# Design review: a nanobody against an Oryzias cystatin domain-containing protein

The target was a cystatin domain-containing protein from Oryzias.

Target sequence: MSTMTWKLAFPFLAVLLAVGFGLDPEGFELVAANDPEVQTALTFAMDEYNKASSDIYLYKVTKVIRVQRKVGYQYTLTVIIARTLCKKGSVPDWCPVFMDPDKAKSYQCKFVVHNNGWLGRWVMVEQRCS

Starting nanobody, numbered sequentially along the chain: QVQLVESGGGLVQAGGSLRLSCTASGRTFRIYGMAWFRQAPGKEREFLATVSWSSGSTYYMDSVKGRFTISRDKGKNTVYLQMDSLKPEDTAVYYCTASENYSLTFAYWGQGTQVTVSS

Computed backbone of the complex, before any changes:
Amino acid sequence: MSTMTWKLAFPFLAVLLAVGFGLDPEGFELVAANDPEVQTALTFAMDEYNKASSDIYLYKVTKVIRVQRKVGYQYTLTVIIARTLCKKGSVPDWCPVFMDPDKAKSYQCKFVVHNNGWLGRWVMVEQRCS
Amino acid sequence: QVQLVESGGGLVQAGGSLRLSCTASGRTFRIYGMAWFRQAPGKEREFLATVSWSSGSTYYMDSVKGRFTISRDKGKNTVYLQMDSLKPEDTAVYYCTASENYSLTFAYWGQGTQVTVSS
């Protein structure tokens, strides 16, 4: 007579750690996407992405997943970007994305951008999309 | 419920002009942008132009740039497409579309209005 019960580990702690904290484990603070400087950082990051892209179509942010700030200098922007129907050359505020799955492209990107406080210029420190 | 109703289509001779209108209605609808598409028989839907609702900034595809003008009237929830120098290849059903969120991935569509350009 042997009874062996398998215990399943449930990740309750991960959910609790995600709720409502302004800081992450590395000392970055979470920032709201509607913060004006965050919007400036997002605009810079997407301008740099689109300049470097070989695609003829403009990419735009469709979702902001997370924004982290370190000591007011550096932003880590985790976003979803998508291919829009607008070609590069102008920068409309709004443009629909491709709906045809054969033409649609969407990526999760991490942009690390730095505001050089002395020069007042933004710099792309890291760009990684998957 | 959001409804988009196009109007202003019809038959016109080549070189002529038409003005399309599209009015959005619905109690909870907030417009972030509107656009025009067209679809000729046997072809895929073609994007033509878009206008940002807040700023009024516009974008045009090369096929219509210089001939078509998109504009909006925020007070009437209406977008317009002024079509000048019309060609037989502009013959299509014209659709308007609108977005009520930031995602760029959801749009409401009208039923379409037929434009026929005779030679």
């Amino acid at each position: 007579m042997s009874t062996m019960t398998w215990k399943l580990a449930f990740p309750f702690l991960a959910v609790l750690l995600a709720v409502g904290f302004g800081l992450d484990p590395e000392g970055f603070e979470l920032v709201a996407a509607n913060d004006p400087e965050v919007q400036t950082a997002l605009t810079f990051a997407m301008d740099e992405y689109n300049k470097a892209s070989s695609d003829i179509y403009l990419y735009k942010v469709t979702k902001v997943i997370r924004v982290q700030r370190k000591v007011g200098y550096q932003y880590t922007l985790t976003v979803i970007i998508a291919r829009t129907l607008c070609k590069k050359g102008s920068v409309p505020d709004w443009c629909p994305v491709f709906m045809d799955p054969d033409k649609a492209k969407s990526y999760q990107c991490k942009f690390v951008v730095h505001n050089n406080g002395w020069l007042g210029r933004w710099v792309m420190v890291e760009q990684r999309c998957s | 419920q959001v409804q988009l109703v196009e109007s202003g289509g019809g038959l016109v001779q080549a070189g002529g002009s038409l003005r399309l209108s599209c009015t959005a209605s619905g109690r909870t609808f907030r417009i972030y942008g509107m656009a025009w598409f067209r679809q000729a028989p046997g072809k895929e839907r073609e994007f033509l132009a878009t206008v940002s609702w807040s700023s009024g900034s516009t974008y045009y595809m090369d096929s219509v740039k210089g001939r078509f003008t998109i504009s909006r009237d925020k007070g009437k929830n209406t977008v317009y497409l002024q079509m000048d120098s019309l060609k037989p290849e502009d013959t299509a059903v014209y659709y308007c579309t609108a977005s009520e969120n930031y995602s760029l991935t959801f749009a409401y569509w009208g039923q379409g209005t037929q434009v026929t350009v005779s030679s």

All structures and binding outcomes described here were computed, not measured.

## 1. Y59K

The first substitution replaced Tyr59 in the binder's CDR2, which lay against target Cys86, Lys87 and Pro92 and hydrogen-bonded to the Lys87 backbone. The variant was predicted to be a much weaker binder than the starting design and was dropped. It could not be placed reliably on the target. Lysine probably could not replace the ring's packing, and its charge may have been unwelcome beside target Lys87.

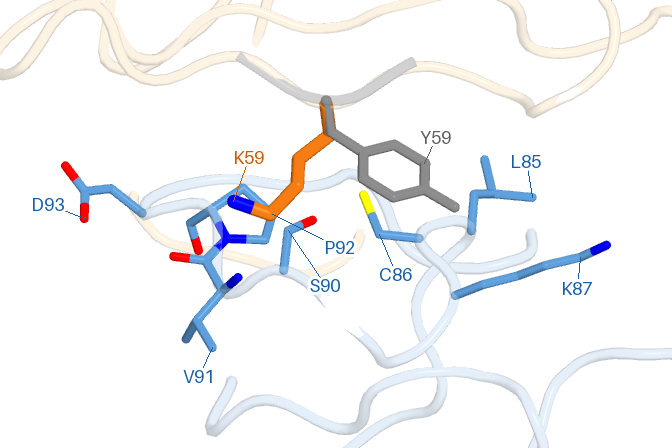
Y59K laid onto the earlier pose, with the old side chain gray, the new one orange and target residues, including Cys86, Lys87 and Pro92, blue. Here and below, any dashes link polar atoms that lie close in one sampled model; the text counts only contacts that most of the models share.

## 2. S99G and F106Y

In CDR3, Ser99 rested on target Trp94, while Phe106 had no consistent partner. With S99G and F106Y in the sequence, predicted affinity was higher, and this became the best design so far. Tyr106 packed against target Pro96 and Met99 and hydrogen-bonded to the Val97 backbone, while Gly99 only grazed Trp94. The hydroxyl may have anchored the ring while glycine made room, though this step did not separate their effects.

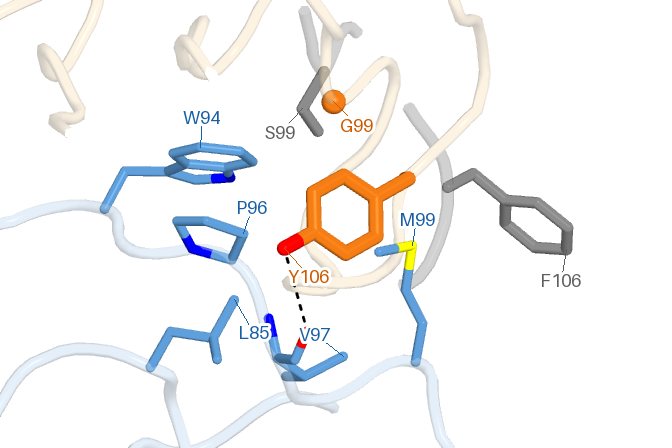
S99G and F106Y with target Trp94, Pro96, Val97 and Met99.

## 3. A35F

Ala35 in CDR1 sat against target Pro96. Versus the best design so far, the A35F variant was predicted to be much the weaker binder, so alanine stayed. Phe35 reached target Trp94 as well as Pro96, but binder Phe47, Thr50 and Ser52 each lost a contact. The large ring probably crowded an already close fit.

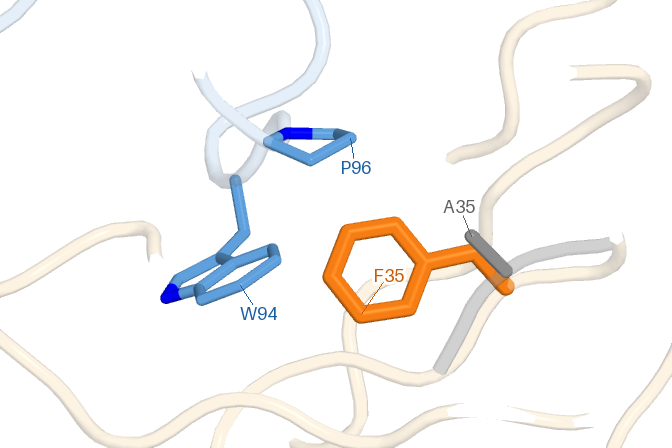
A35F with target Trp94 and Pro96.

## 4. S57D and Y106F

Ser57 in CDR2 hydrogen-bonded to the target's Asp93 backbone, and binder Tyr106 engaged Pro96, Val97 and Met99. In the modelled complex, the variant with S57D and Y106F bound less favorably than the best design so far and was set aside. Neither new residue held a lasting contact. Repulsion between binder Asp57 and target Asp93, loss of the tyrosine hydroxyl, or both could have been responsible.

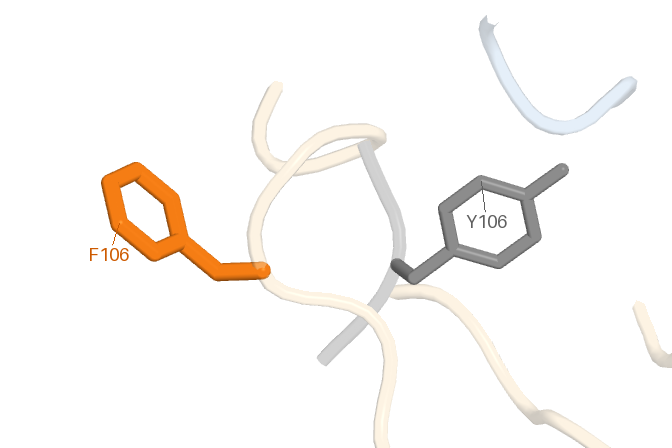
Y106F with the old binder laid onto the new pose and no target residue near enough to draw.

## 5. Y32I

Tyr32 in CDR1 only brushed target Trp94. As a variant of the best design so far, Y32I was predicted to be about equally effective, and it was not adopted. Ile32 settled against Trp94, as did binder Ala35, but this extra hydrophobic contact apparently added little.

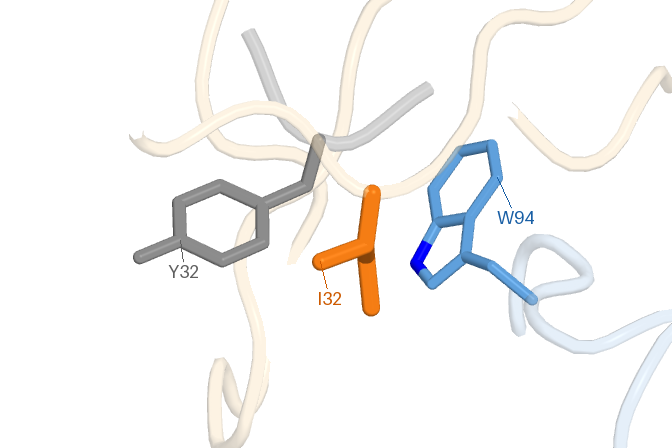
Y32I with target Trp94.

## 6. Y32H and G33I

The CDR1 neighbors Tyr32 and Gly33 both had marginal contact with target Trp94. Once Y32H and G33I were in the sequence, predicted affinity was far lower, and both were discarded. No dependable binding arrangement emerged, so contacts could not explain the loss. A branched residue in place of glycine may have strained the loop, but histidine could also have contributed.

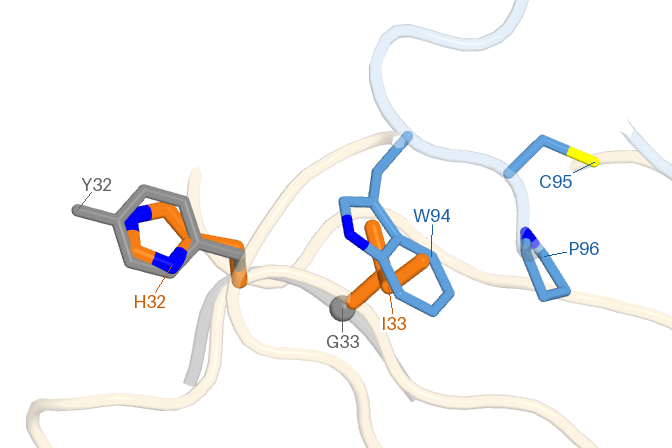
Y32H and G33I laid onto the earlier pose, with target Trp94, Cys95 and Pro96.

## 7. G33K and Y59L

Binder Gly33 skimmed target Trp94, while Tyr59 held target Cys86, Lys87 and Pro92. Versus the best design so far, the variant with G33K and Y59L was expected to bind far more weakly and was not kept. Its position on the target was uncertain. Losing the tyrosine was a plausible cause, given step 1, although the added lysine could not be cleared.

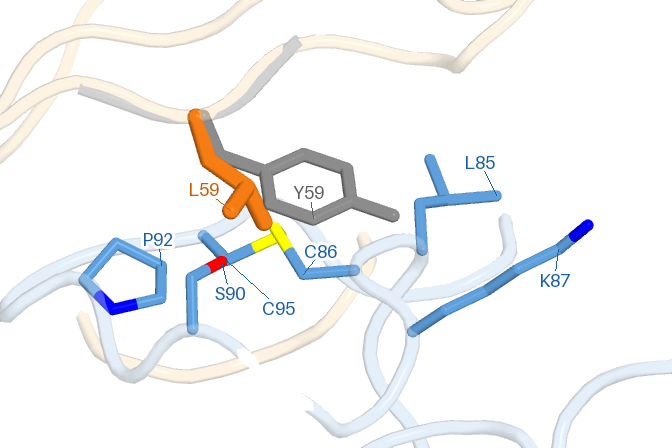
Y59L laid onto the earlier pose, with target residues including Cys86, Lys87 and Pro92.

## 8. Y32F and S57H

Binder Tyr32 lay at the edge of target Trp94, and Ser57 bonded to the target's Asp93 backbone. In the computed complex, the variant with Y32F and S57H bound less favorably than the best design so far and was dropped. Phe32 packed against Trp94, but His57 lost the hydrogen bond and only grazed target Val91 and Pro92. Binder Phe47 also left target Cys86. These losses may have outweighed the new packing.

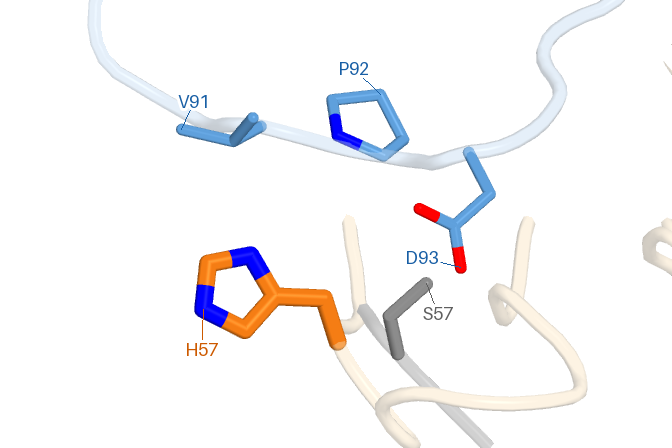
S57H with target Val91, Pro92 and Asp93.

## 9. Y59I and L104I

Binder Tyr59 engaged target Cys86, Lys87 and Pro92, while Leu104 in CDR3 nestled among target Lys60, Thr62, Trp94 and Val97. Together, Y59I and L104I gave a weaker predicted binder than the best design so far, and neither was retained. The binder shifted, leaving Ile59 on target Leu85 and Ile104 scarcely touching Trp94, and framework Phe37 and Phe47 lost contacts. Isoleucine, which branches near the backbone, may have lacked the reach needed at one or both sites.

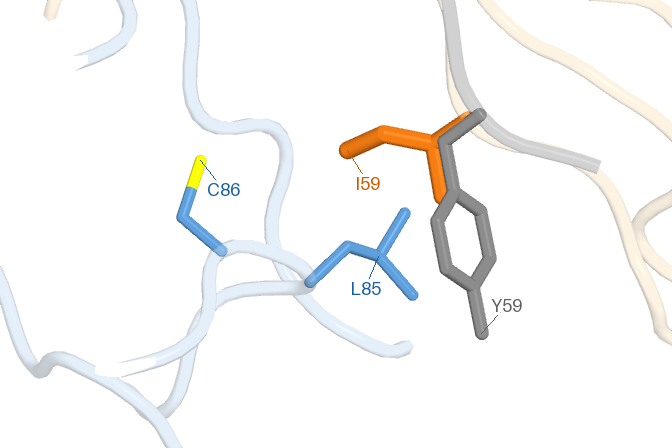
Y59I with target Leu85 and Cys86, the old binder laid onto the new pose.

## 10. S103F and Y106F

In CDR3, Ser103 lightly touched target Thr62 and Trp94, and Tyr106 contacted Pro96, Val97 and Met99. With S103F and Y106F in place, computed affinity was lower, so the best design so far stood. Phe103 packed against target Val61, Thr62 and Val64, while Phe106 kept only Pro96. As in step 4, removing the hydroxyl may have loosened the ring, and any benefit from Phe103 fell short of compensating.

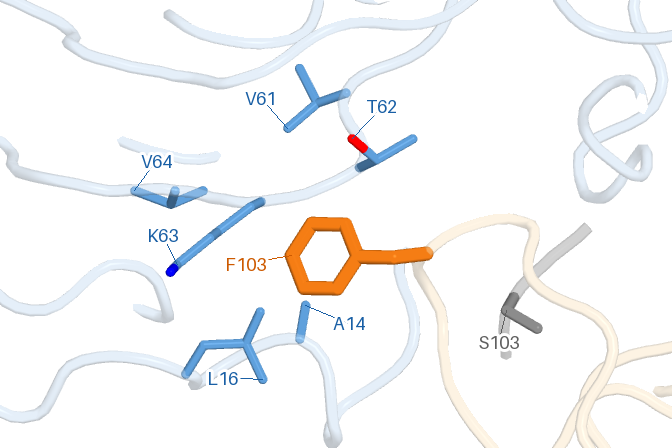
S103F with target residues including Val61, Thr62 and Val64.

## 11. M34V

Met34 in CDR1 made only glancing contact with target Trp94. Versus the best design so far, the M34V variant was predicted to be the stronger binder and was carried forward. Val34 was just as peripheral. Binder Thr105 gained contact with target Pro96, while Ser52 lost hydrogen bonds to the target backbone at Asp93 and Trp94. These contacts did not explain the gain, which may have come from packing within the nanobody.

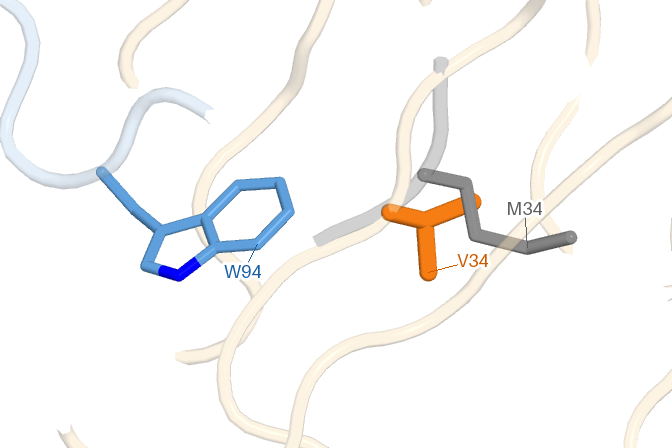
M34V with target Trp94.

## 12. S52G and Y59L

In CDR2, Ser52 now only brushed target Asp93 and Trp94, while Tyr59 still met Cys86, Pro92 and the Lys87 backbone. In the modelled complex, the variant with S52G and Y59L bound less favorably than the best design so far and was discarded. The binder moved, with Leu59 on target Leu85 and Gly52 hardly reaching Asp93. CDR3 gained contacts, but binder Ala35, Phe37 and Phe47 lost some, again suggesting that Tyr59 helped set the binding orientation.

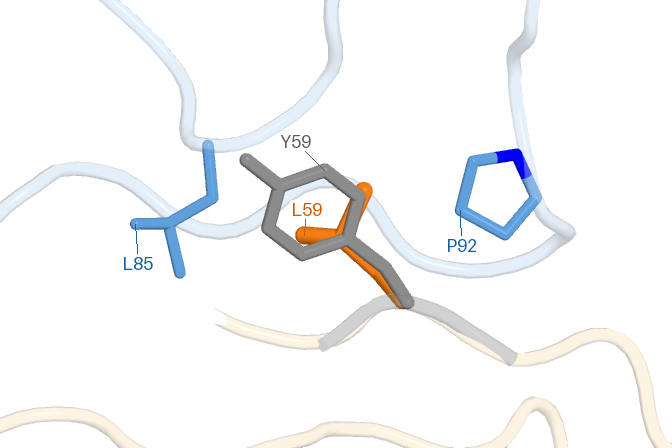
Y59L with target Leu85 and Pro92, the old binder laid onto the new pose.

## 13. Y32G and Y106P

Binder Tyr32 by now rested on target Trp94, and Tyr106 covered target Pro96, Val97 and Met99, bonding to the Val97 backbone. Once Y32G and Y106P were in the sequence, predicted affinity was higher, making this the best design so far. Gly32 kept little contact with Trp94. Pro106 gave up the hydrogen bond but retained Pro96 and Met99, and binder Leu104 regained target Lys60, Thr62 and Trp94. Proline may have stiffened CDR3 in a useful shape while glycine freed space, but neither was tested alone.

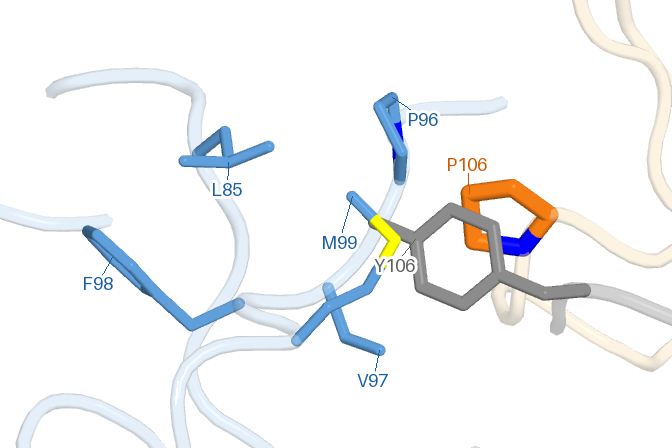
Y106P with target residues including Pro96, Val97 and Met99.

## 14. G33K and V34P

Gly33 and Val34 in CDR1 both skirted target Trp94. With G33K and V34P, the variant was predicted to bind about as well as the best design so far and was not adopted. Lys33 lay against Trp94, Pro34 had no regular partner, and the binder shifted, moving Phe37 from target Leu85 and Met99 to Trp94 and Pro96. Gains and losses seemed to cancel, so lysine at binder position 33 was tolerable in this setting.

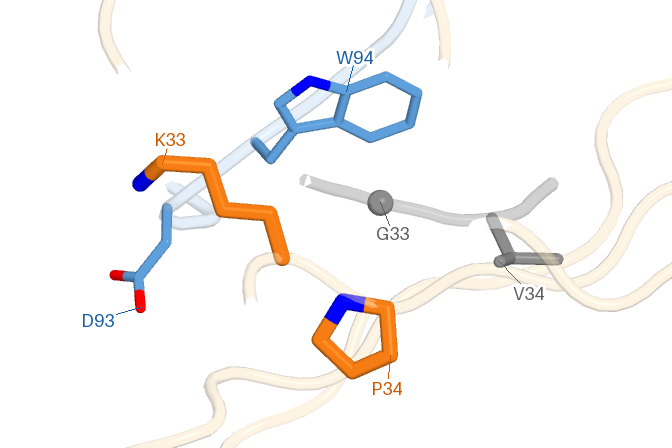
G33K and V34P with target Asp93 and Trp94.

## 15. G32Q and T50Y

Binder Gly32 grazed target Trp94, and Thr50 in CDR2 sat against target Cys95 and Pro96. In the computed complex, the variant with G32Q and T50Y bound far less favorably than the best design so far and was dropped. Both new residues hydrogen-bonded to target Asp93 and packed against Trp94. However, binder Ser55 and Ser57 each lost a bond to Asp93, and Ala35 left Pro96. The added bulk probably disturbed the existing fit around this target loop.

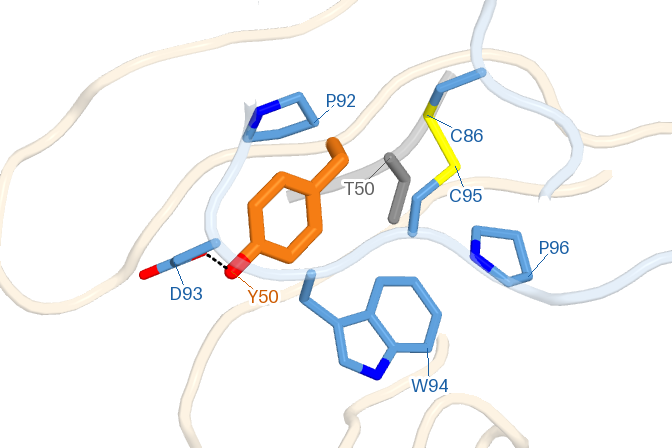
T50Y with target residues including Asp93, Trp94, Cys95 and Pro96.

## 16. S57Y and Y102I

Binder Ser57 bonded to both the backbone and side chain of target Asp93, while Tyr102 in CDR3 just reached target Thr62. The variant with S57Y and Y102I was predicted to be about as effective as the best design so far and was not kept. Tyr57 packed against target Val91 and Pro92, and Ile102 skimmed Val61 and Thr62. The ring's packing and a new bond from binder Ser52 to Asp93 may have offset the lost bonds.

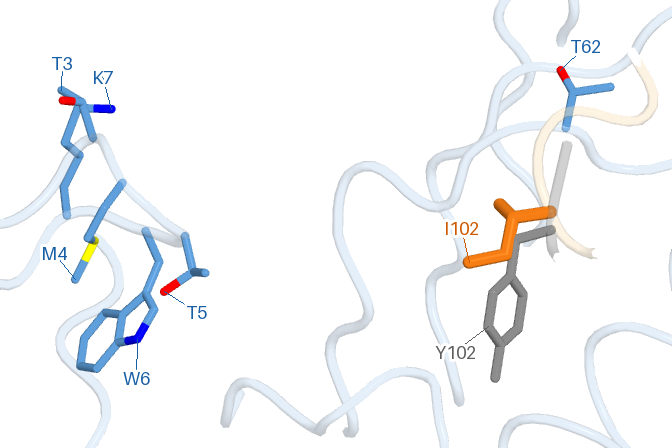
Y102I with target residues including Trp6, Lys7 and Thr62.

## The final design and what the target wanted

The overall best came from step 13 and was predicted to bind far better than the start, with a confidently modelled interface. Its net substitutions were Y32G, M34V, S99G and F106P.

Final sequence: QVQLVESGGGLVQAGGSLRLSCTASGRTFRIGGVAWFRQAPGKEREFLATVSWSSGSTYYMDSVKGRFTISRDKGKNTVYLQMDSLKPEDTAVYYCTAGENYSLTPAYWGQGTQVTVSS

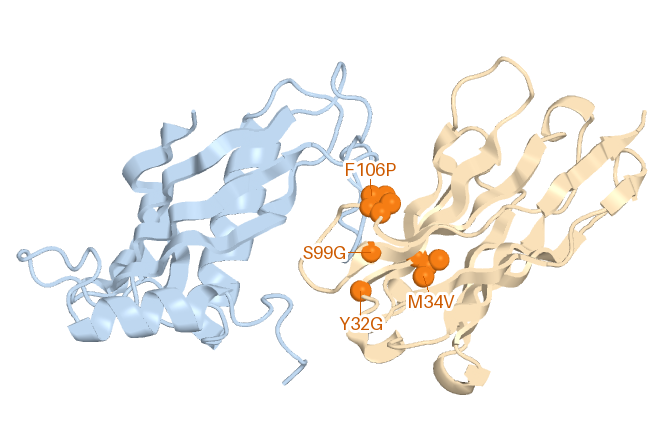
The final complex, with the target pale blue, the binder pale orange and side chains that differ from the start as orange spheres.

The predictions favored a close fit around the target loop from Leu85 to Met99. Binder Tyr59 supplied a ring against target Cys86 and Pro92 and a hydrogen bond to the Lys87 backbone, and every variant lacking it fared worse. In CDR3, the favored design placed Leu104 among target Lys60, Thr62, Trp94 and Val97. Binder position 106 did best covering both target Pro96 and Met99, as tyrosine and proline did and phenylalanine did not.

The framework aromatics Phe37, Phe47 and Trp109 covered the target's hydrophobic Leu85, Pro96 and Met99, and binder Glu44 paired with target Lys103 despite nearby Asp100, though none of these four was varied. Binder Ser55 and Ser57 provided small hydrogen-bond donors for target Asp93, with tyrosine tolerated at 57 in one pairing.

The predictions also favored valine at binder position 34 and small residues at 35 and, less certainly, at 32, 50 and 99. They argued against adding bulk merely to reach target Trp94, since extra contact there repeatedly came without any predicted gain.